Engineer: A tyrosine ring sits among the loops of this site on our target, a VOC domain-containing protein.

The target sequence is: MKPHLHYEFHHAGIPTDQVRDDEQFSANAGMYTSDNAGRFRIQWHRFTPDSPLHLLIRTVPHVAFKVADLAAAIEGETVILGPYEPIDGYRVAMIDDGGVPIELIQTDLSDEEIWGRARRGQGALYRAGEAFADSGLR

The starting minibinder is: SNYLSVENDEFRLVLFNFFQGAEGALERLRAYVRREMRRAGVLDEDDVEEVVAAIRYYRRRAYRLGLGFPEFKEAVREWLEEFQQ

Structure prediction before any mutation:
Amino acid sequence: MKPHLHYEFHHAGIPTDQVRDDEQFSANAGMYTSDNAGRFRIQWHRFTPDSPLHLLIRTVPHVAFKVADLAAAIEGETVILGPYEPIDGYRVAMIDDGGVPIELIQTDLSDEEIWGRARRGQGALYRAGEAFADSGLR
Amino acid sequence: SNYLSVENDEFRLVLFNFFQGAEGALERLRAYVRREMRRAGVLDEDDVEEVVAAIRYYRRRAYRLGLGFPEFKEAVREWLEEFQQ
Repeated sequence: MKPHLHYEFHHAGIPTDQVRDDEQFSANAGMYTSDNAGRFRIQWHRFTPDSPLHLLIRTVPHVAFKVADLAAAIEGETVILGPYEPIDGYRVAMIDDGGVPIELIQTDLSDEEIWGRARRGQGALYRAGEAFADSGLR
Repeated sequence: SNYLSVENDEFRLVLFNFFQGAEGALERLRAYVRREMRRAGVLDEDDVEEVVAAIRYYRRRAYRLGLGFPEFKEAVREWLEEFQQ
């Protein structure tokens, strides 16, 4: 943890082989996501055999933190996914912190807005093509 | 020889980050292709750029047509199969 950065717990993500209710599928990531919306903020992820995600992400529970400055938070870290916007306005990178996948989130959106956009398919996980045309396609 | 396989875990992740527009993904893609050509004893910088250009084309095509990563990956797989013959 960098001494000048604040990390605010956001959620934990648990890999699972079980089909869960209200899963949302991302064909891009080969991943089903469900959220129990409970006090402890647990997401569950089920992966297809052909998921392109890093093995660490597919097999080890991850913890996610909000940060004010994603670029500063990932400086010097082993980045294994992103930075990108899986949901529009919800900027994420995942790092390998000694064998633990850590998700770092920079966003001004509420959780309600994030999940609403996810259900509407508004983000890189759920759209293909020009939905993120201004994000490094050059 | 098949020194570039879209079913390789590392390459799939490189392609996925590139497809998603992740920062630095183009340069990581180029570096991966160069490294694998070097390891296979076939490194040629013109070939590196030809492969990268094809992958960029198929990303643009997928975006234009509303296709996702699975379709992009399959198109790249087919092109690479022919390129590496």

Analyst: Every structure and outcome here comes from computation, not from experiment.

Engineer: What comes of the binder replacements L to Y at position 13 and L to F at position 67?

Analyst: They are predicted to be harmless but bring no gain, so the start remains the baseline. Neither design has a reliable placement on the target, leaving no contacts to compare.

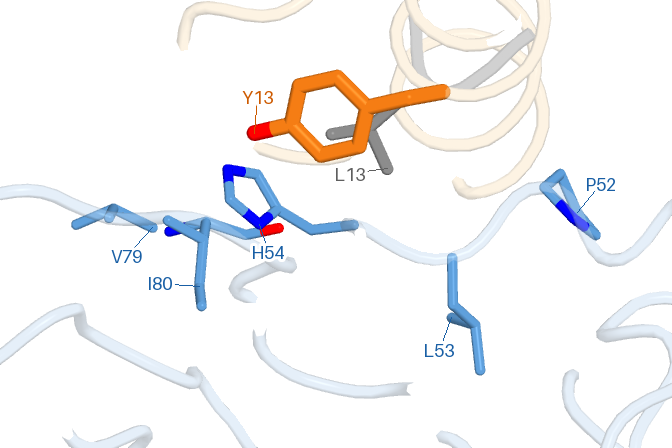
L to Y at position 13, with the old side chain gray, the new one orange, and target P52, L53 and H54 blue. In every panel, a dashed line is a polar contact in that particular model; only those that persist from model to model count as bonds in the text.

Engineer: N to Q at position 17, with Y to A at position 63?

Analyst: This is a better predicted binder and becomes the baseline. A defined pose emerges: Q17, in the binder's first helix, rests against target L81 and hydrogen-bonds to the backbone of target G82, perhaps aided by its extra length. Binder A63, in the third helix, makes no lasting contact, though either replacement could contribute.

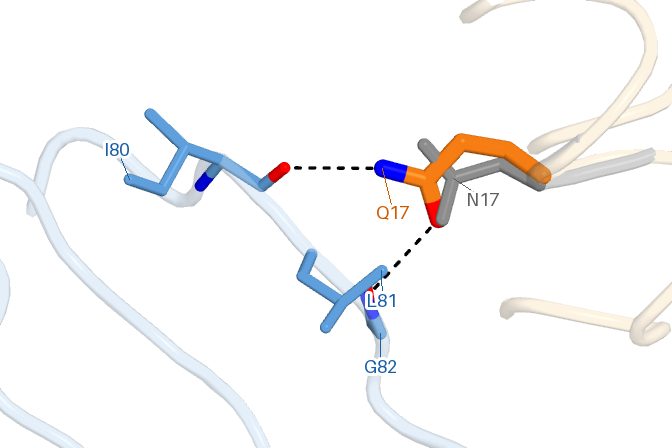
N to Q at position 17, near target I80, L81 and G82.

Engineer: R to E at position 12, with A to T at position 22?

Analyst: The pair is expected to hurt greatly. In the baseline, R12 lies against target P52, and the loop residue A22 against target G82; the candidate has no dependable pose. Glutamate may repel target D50, or threonine may crowd the loop.

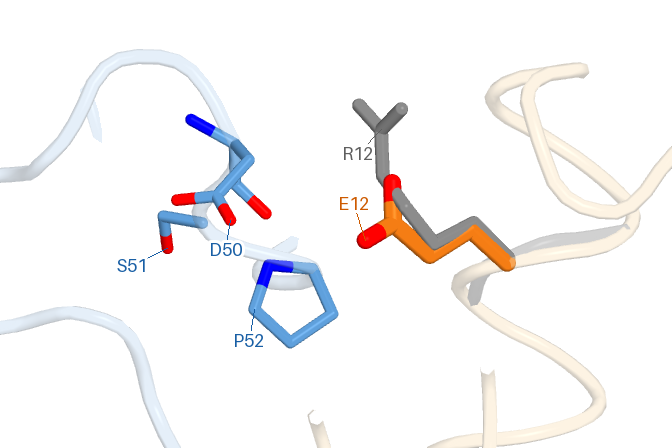
R to E at position 12, overlaid on the earlier pose beside target D50, S51 and P52.

Engineer: L to I at position 13, with F to V at position 16?

Analyst: This candidate is predicted to bind far more weakly, and its placement is uncertain. Baseline L13 meets target H54, while F16 nestles among target N28, A29, P52 and L53. Valine probably cannot fill that space, and both new residues branch near the backbone, which helices tend to disfavor.

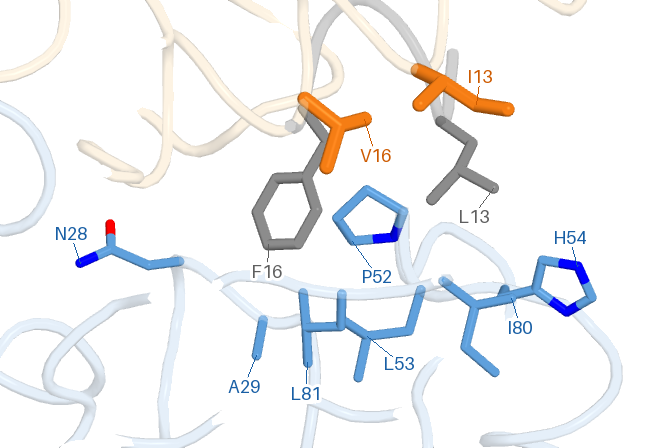
F to V at position 16 and L to I at position 13, near target N28, P52 and H54.

Engineer: R to K at position 12, with A to Y at position 63?

Analyst: Together they are predicted to boost binding, and both carry forward. Lysine keeps the contact with target P52 without arginine's close approach to target R58, possibly easing repulsion between positive charges. Binder F16 also reaches target L81, while the restored Y63 has no consistent partner.

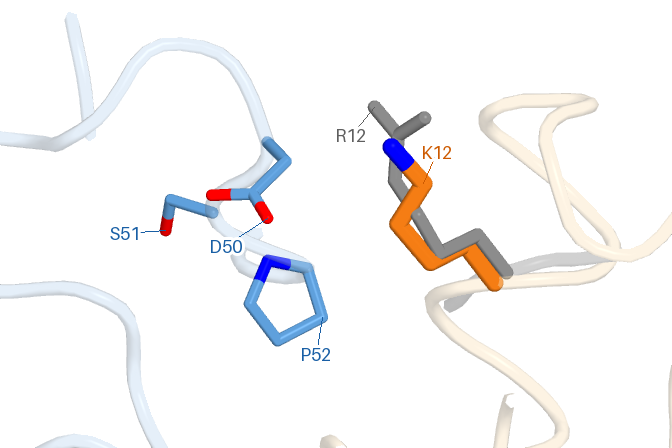
R to K at position 12, beside target D50, S51 and P52.

Engineer: What about D to A at position 9, with F to L at position 16?

Analyst: That is a much poorer predicted binder, with no settled pose. Alanine cannot form the salt bridge that binder D9 makes with target R58, and leucine lacks the broad ring lying among target N28, A29, P52, L53 and L81. Either loss could be responsible.

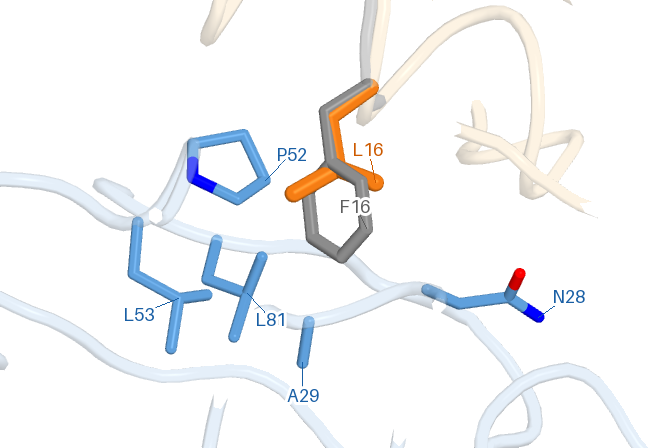
F to L at position 16, overlaid on the earlier pose among target N28, A29, P52, L53 and L81.

Engineer: F to Q at position 19, with Q to M at position 20?

Analyst: The candidate is predicted to bind much more tightly and becomes the baseline. Methionine, late in the first helix, retains glutamine's contacts with target Y84 and A124 and adds N28; its flexible, nonpolar chain plausibly suits the ring and methyl group there. Binder position 19 loses a faint contact with target N28.

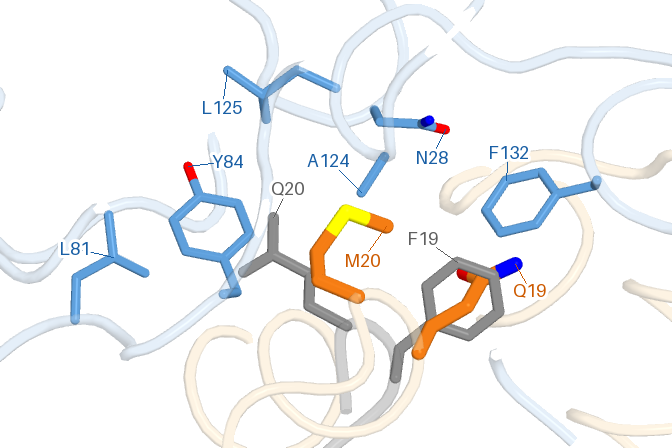
Q to M at position 20 and F to Q at position 19, near target N28, Y84 and A124.

Engineer: M to W at position 20, with Y to M at position 63?

Analyst: These are predicted to diminish binding sharply. Tryptophan keeps target N28 and A124 but loses Y84, perhaps being too bulky to settle beside it. Binder Y63 rests on target F132 and L137 in this baseline, and methionine holds neither, so both positions give something up.

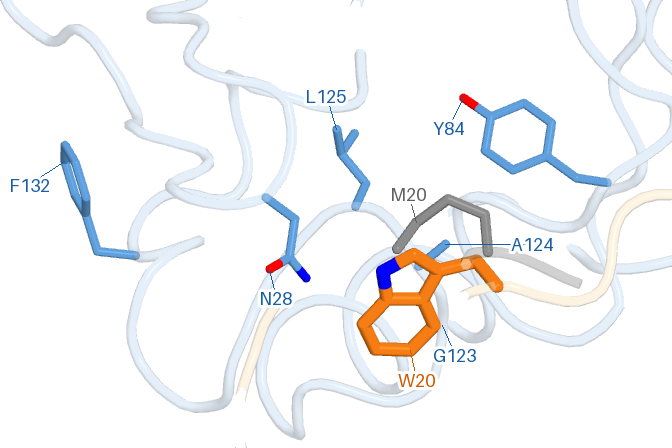
M to W at position 20, near target N28, Y84 and A124.

Engineer: L to S at position 13, with R to T at position 59?

Analyst: They are expected to hurt. Binder L13 covers target L53 and H54, whereas small, polar serine only grazes P52. In the third helix, position 59 loses marginal contacts with target L137 and R138. The lost leucine packing seems the likelier cause.

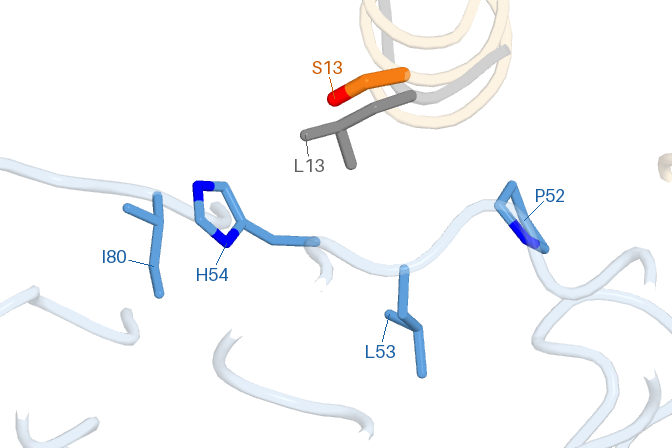
L to S at position 13, near target P52, L53 and H54.

Engineer: How does Q to F at position 19 fare alone?

Analyst: It is predicted to be helpful and joins the baseline. Glutamine has no regular partner, and the restored phenylalanine merely brushes target N28, so contacts hardly explain the gain. The result does point to binder M20 as the source of the earlier paired improvement.

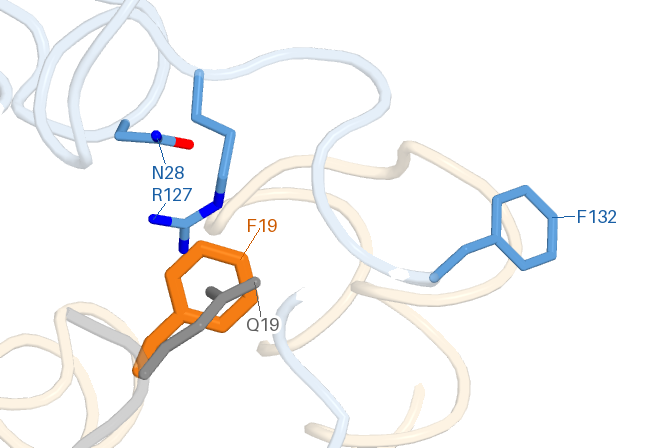
Q to F at position 19, near target N28, R127 and F132.

Engineer: A to Y at position 22, with R to M at position 64?

Analyst: This pair is predicted to be very harmful, leaving no trustworthy pose. Baseline A22 sits against target G82, where a tyrosine may not fit. Binder R64 lies on target F132, and methionine would forfeit any attraction between the positive charge and that ring.

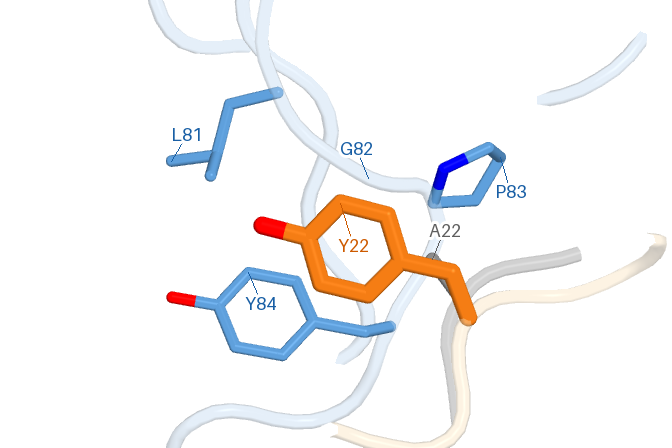
A to Y at position 22, beside target L81, G82, P83 and Y84.

Engineer: Q to N at position 17, with M to E at position 20?

Analyst: The candidate is predicted to bind far more weakly. Asparagine keeps glutamine's contacts, but glutamate holds only target Y84 and A124, losing methionine's N28 and L125. A charge in that largely nonpolar spot is probably costly. Binder R60 also leaves target L137, and new salt bridges from binder D9 and E71 to target R58 and R127, respectively, do not compensate.

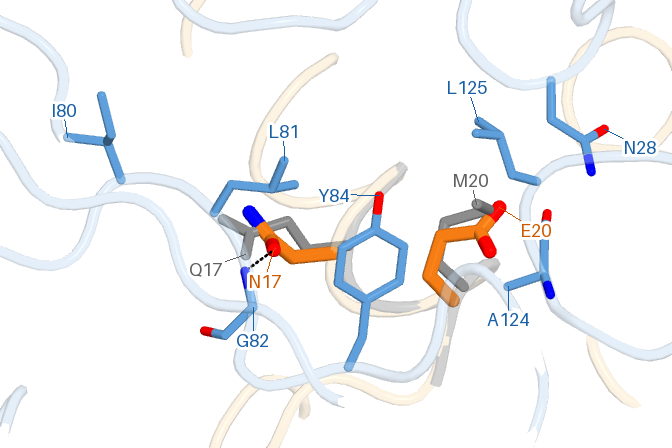
M to E at position 20 and Q to N at position 17, near target N28, G82, Y84 and L125.

Engineer: D to P at position 9, with P to V at position 70?

Analyst: They are predicted to be harmless, and the baseline stays. Position 9 loses what is now only a glancing contact with target R58. In the fourth helix, valine skims target A27 where proline sits snugly, and binder R60 loses target L137. These contacts appear dispensable.

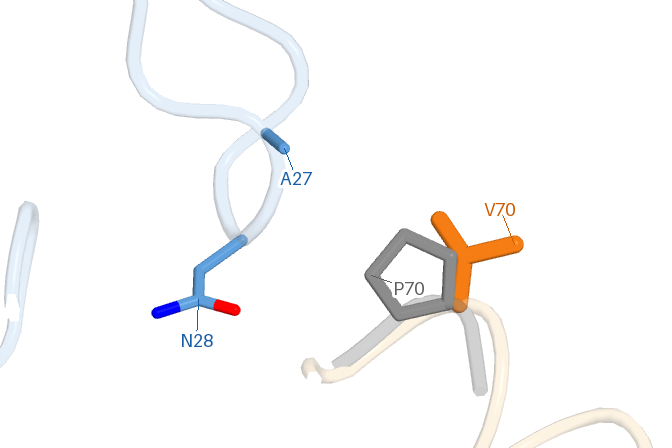
P to V at position 70, near target A27 and N28.

Engineer: E to R at position 23, with F to H at position 69?

Analyst: That makes a far poorer predicted binder. Arginine preserves the binder loop's packing and backbone hydrogen bond with target P83, but loses the salt bridge to target R91 and may repel it. Histidine keeps phenylalanine's contacts with target N28 and P52, while binder R60 loses target L137. The charge reversal is the likeliest explanation, though it is not isolated.

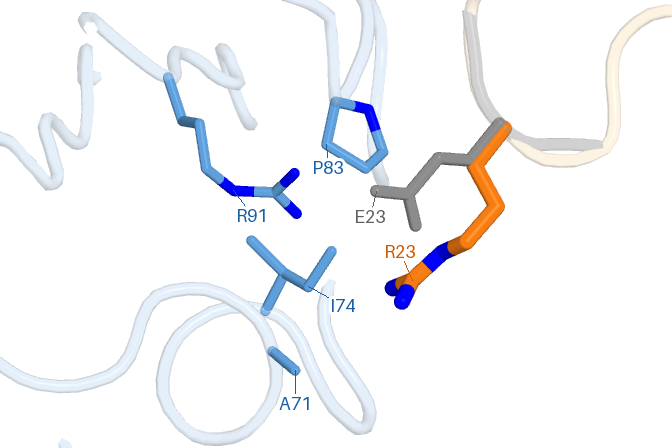
E to R at position 23, near target P83 and R91.

Engineer: M to W at position 20, with A to L at position 22?

Analyst: These are expected to hurt badly, and no clear pose remains. Baseline M20 fits among target N28, Y84, A124 and L125, with A22 against target G82. Enlarging both side chains probably overcrowds this region.

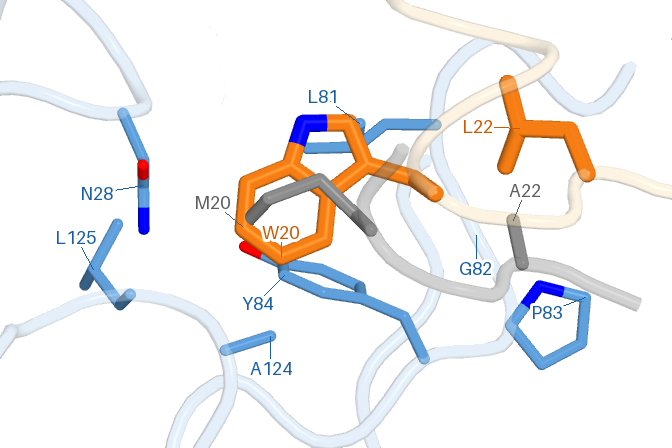
M to W at position 20 and A to L at position 22, near target G82, Y84 and A124.

Engineer: V to D at position 42, with Y to R at position 63?

Analyst: Predicted binding is about the same, so neither is kept. Position 42, in a binder loop, has no persistent contact either way. Arginine gives up tyrosine's packing and backbone hydrogen bond with target A131, and binder R60 loses target L137. A new salt bridge between binder E71 and target R127 may offset that.

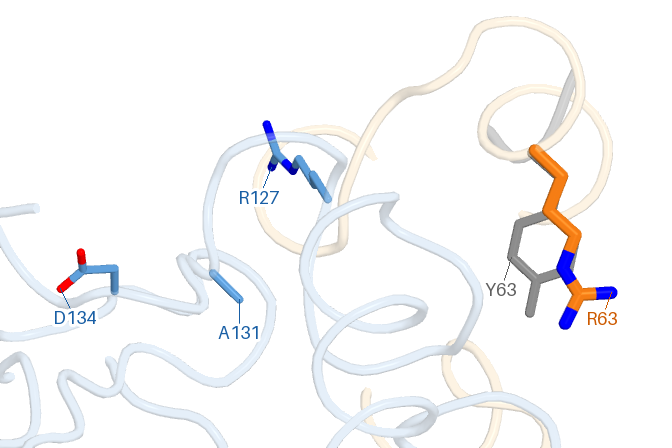
Y to R at position 63, near target R127, A131 and D134.

Engineer: What about Q to T at position 17?

Analyst: It is predicted to diminish binding. Threonine scarcely reaches target L81 and loses the hydrogen bond to G82, while binder R60 again loses target L137. The short, branched side chain probably cannot span the gap.

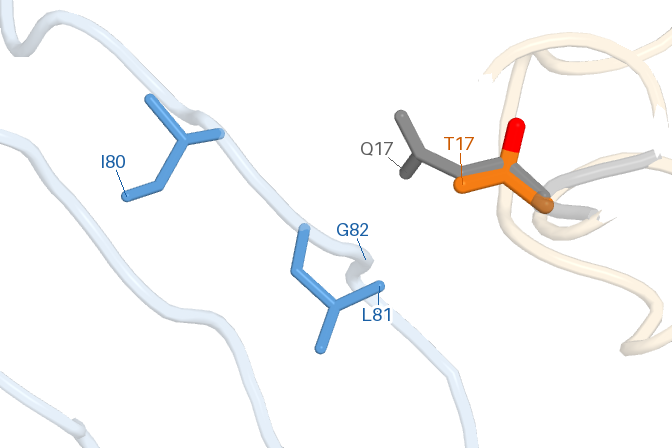
Q to T at position 17, near target I80, L81 and G82.

Engineer: Which design is best overall?

Analyst: The baseline with F19 restored, which has a confidently modelled interface and is a far better predicted binder than the start. Its net replacements are R to K at position 12, N to Q at position 17 and Q to M at position 20.

Its sequence is: SNYLSVENDEFKLVLFQFFMGAEGALERLRAYVRREMRRAGVLDEDDVEEVVAAIRYYRRRAYRLGLGFPEFKEAVREWLEEFQQ

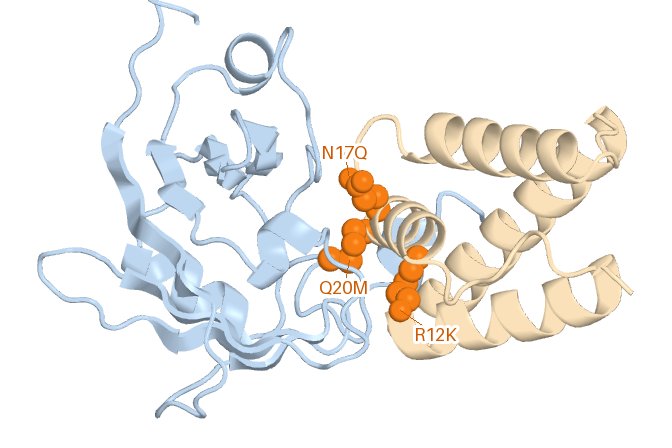
The final complex, with the target pale blue, the binder pale orange, and side chains that differ from the start as orange spheres.

Engineer: What does this target want from a binder?

Analyst: The predictions favor an interface carried by the binder's first helix: leucine at 13 against target L53 and H54, phenylalanine at 16 among target P52, L53 and L81, a side-chain amide at 17 reaching the backbone of target G82, and flexible, nonpolar methionine at 20 beside target Y84. They also favor lysine at 12 and phenylalanine at 19, then a small residue at 22 and an acidic one at 23 facing target R91. Binder R64 and F69 add contacts with target F132 and N28, respectively, while positions 9, 42, 63 and 70 seem more tolerant.

Most of this evidence comes from paired replacements, but the predictions argue against shrinking 13, 16 or 17, adding bulk at 20 or 22, placing a negative charge at 20, and reversing the charge at 12 or 23.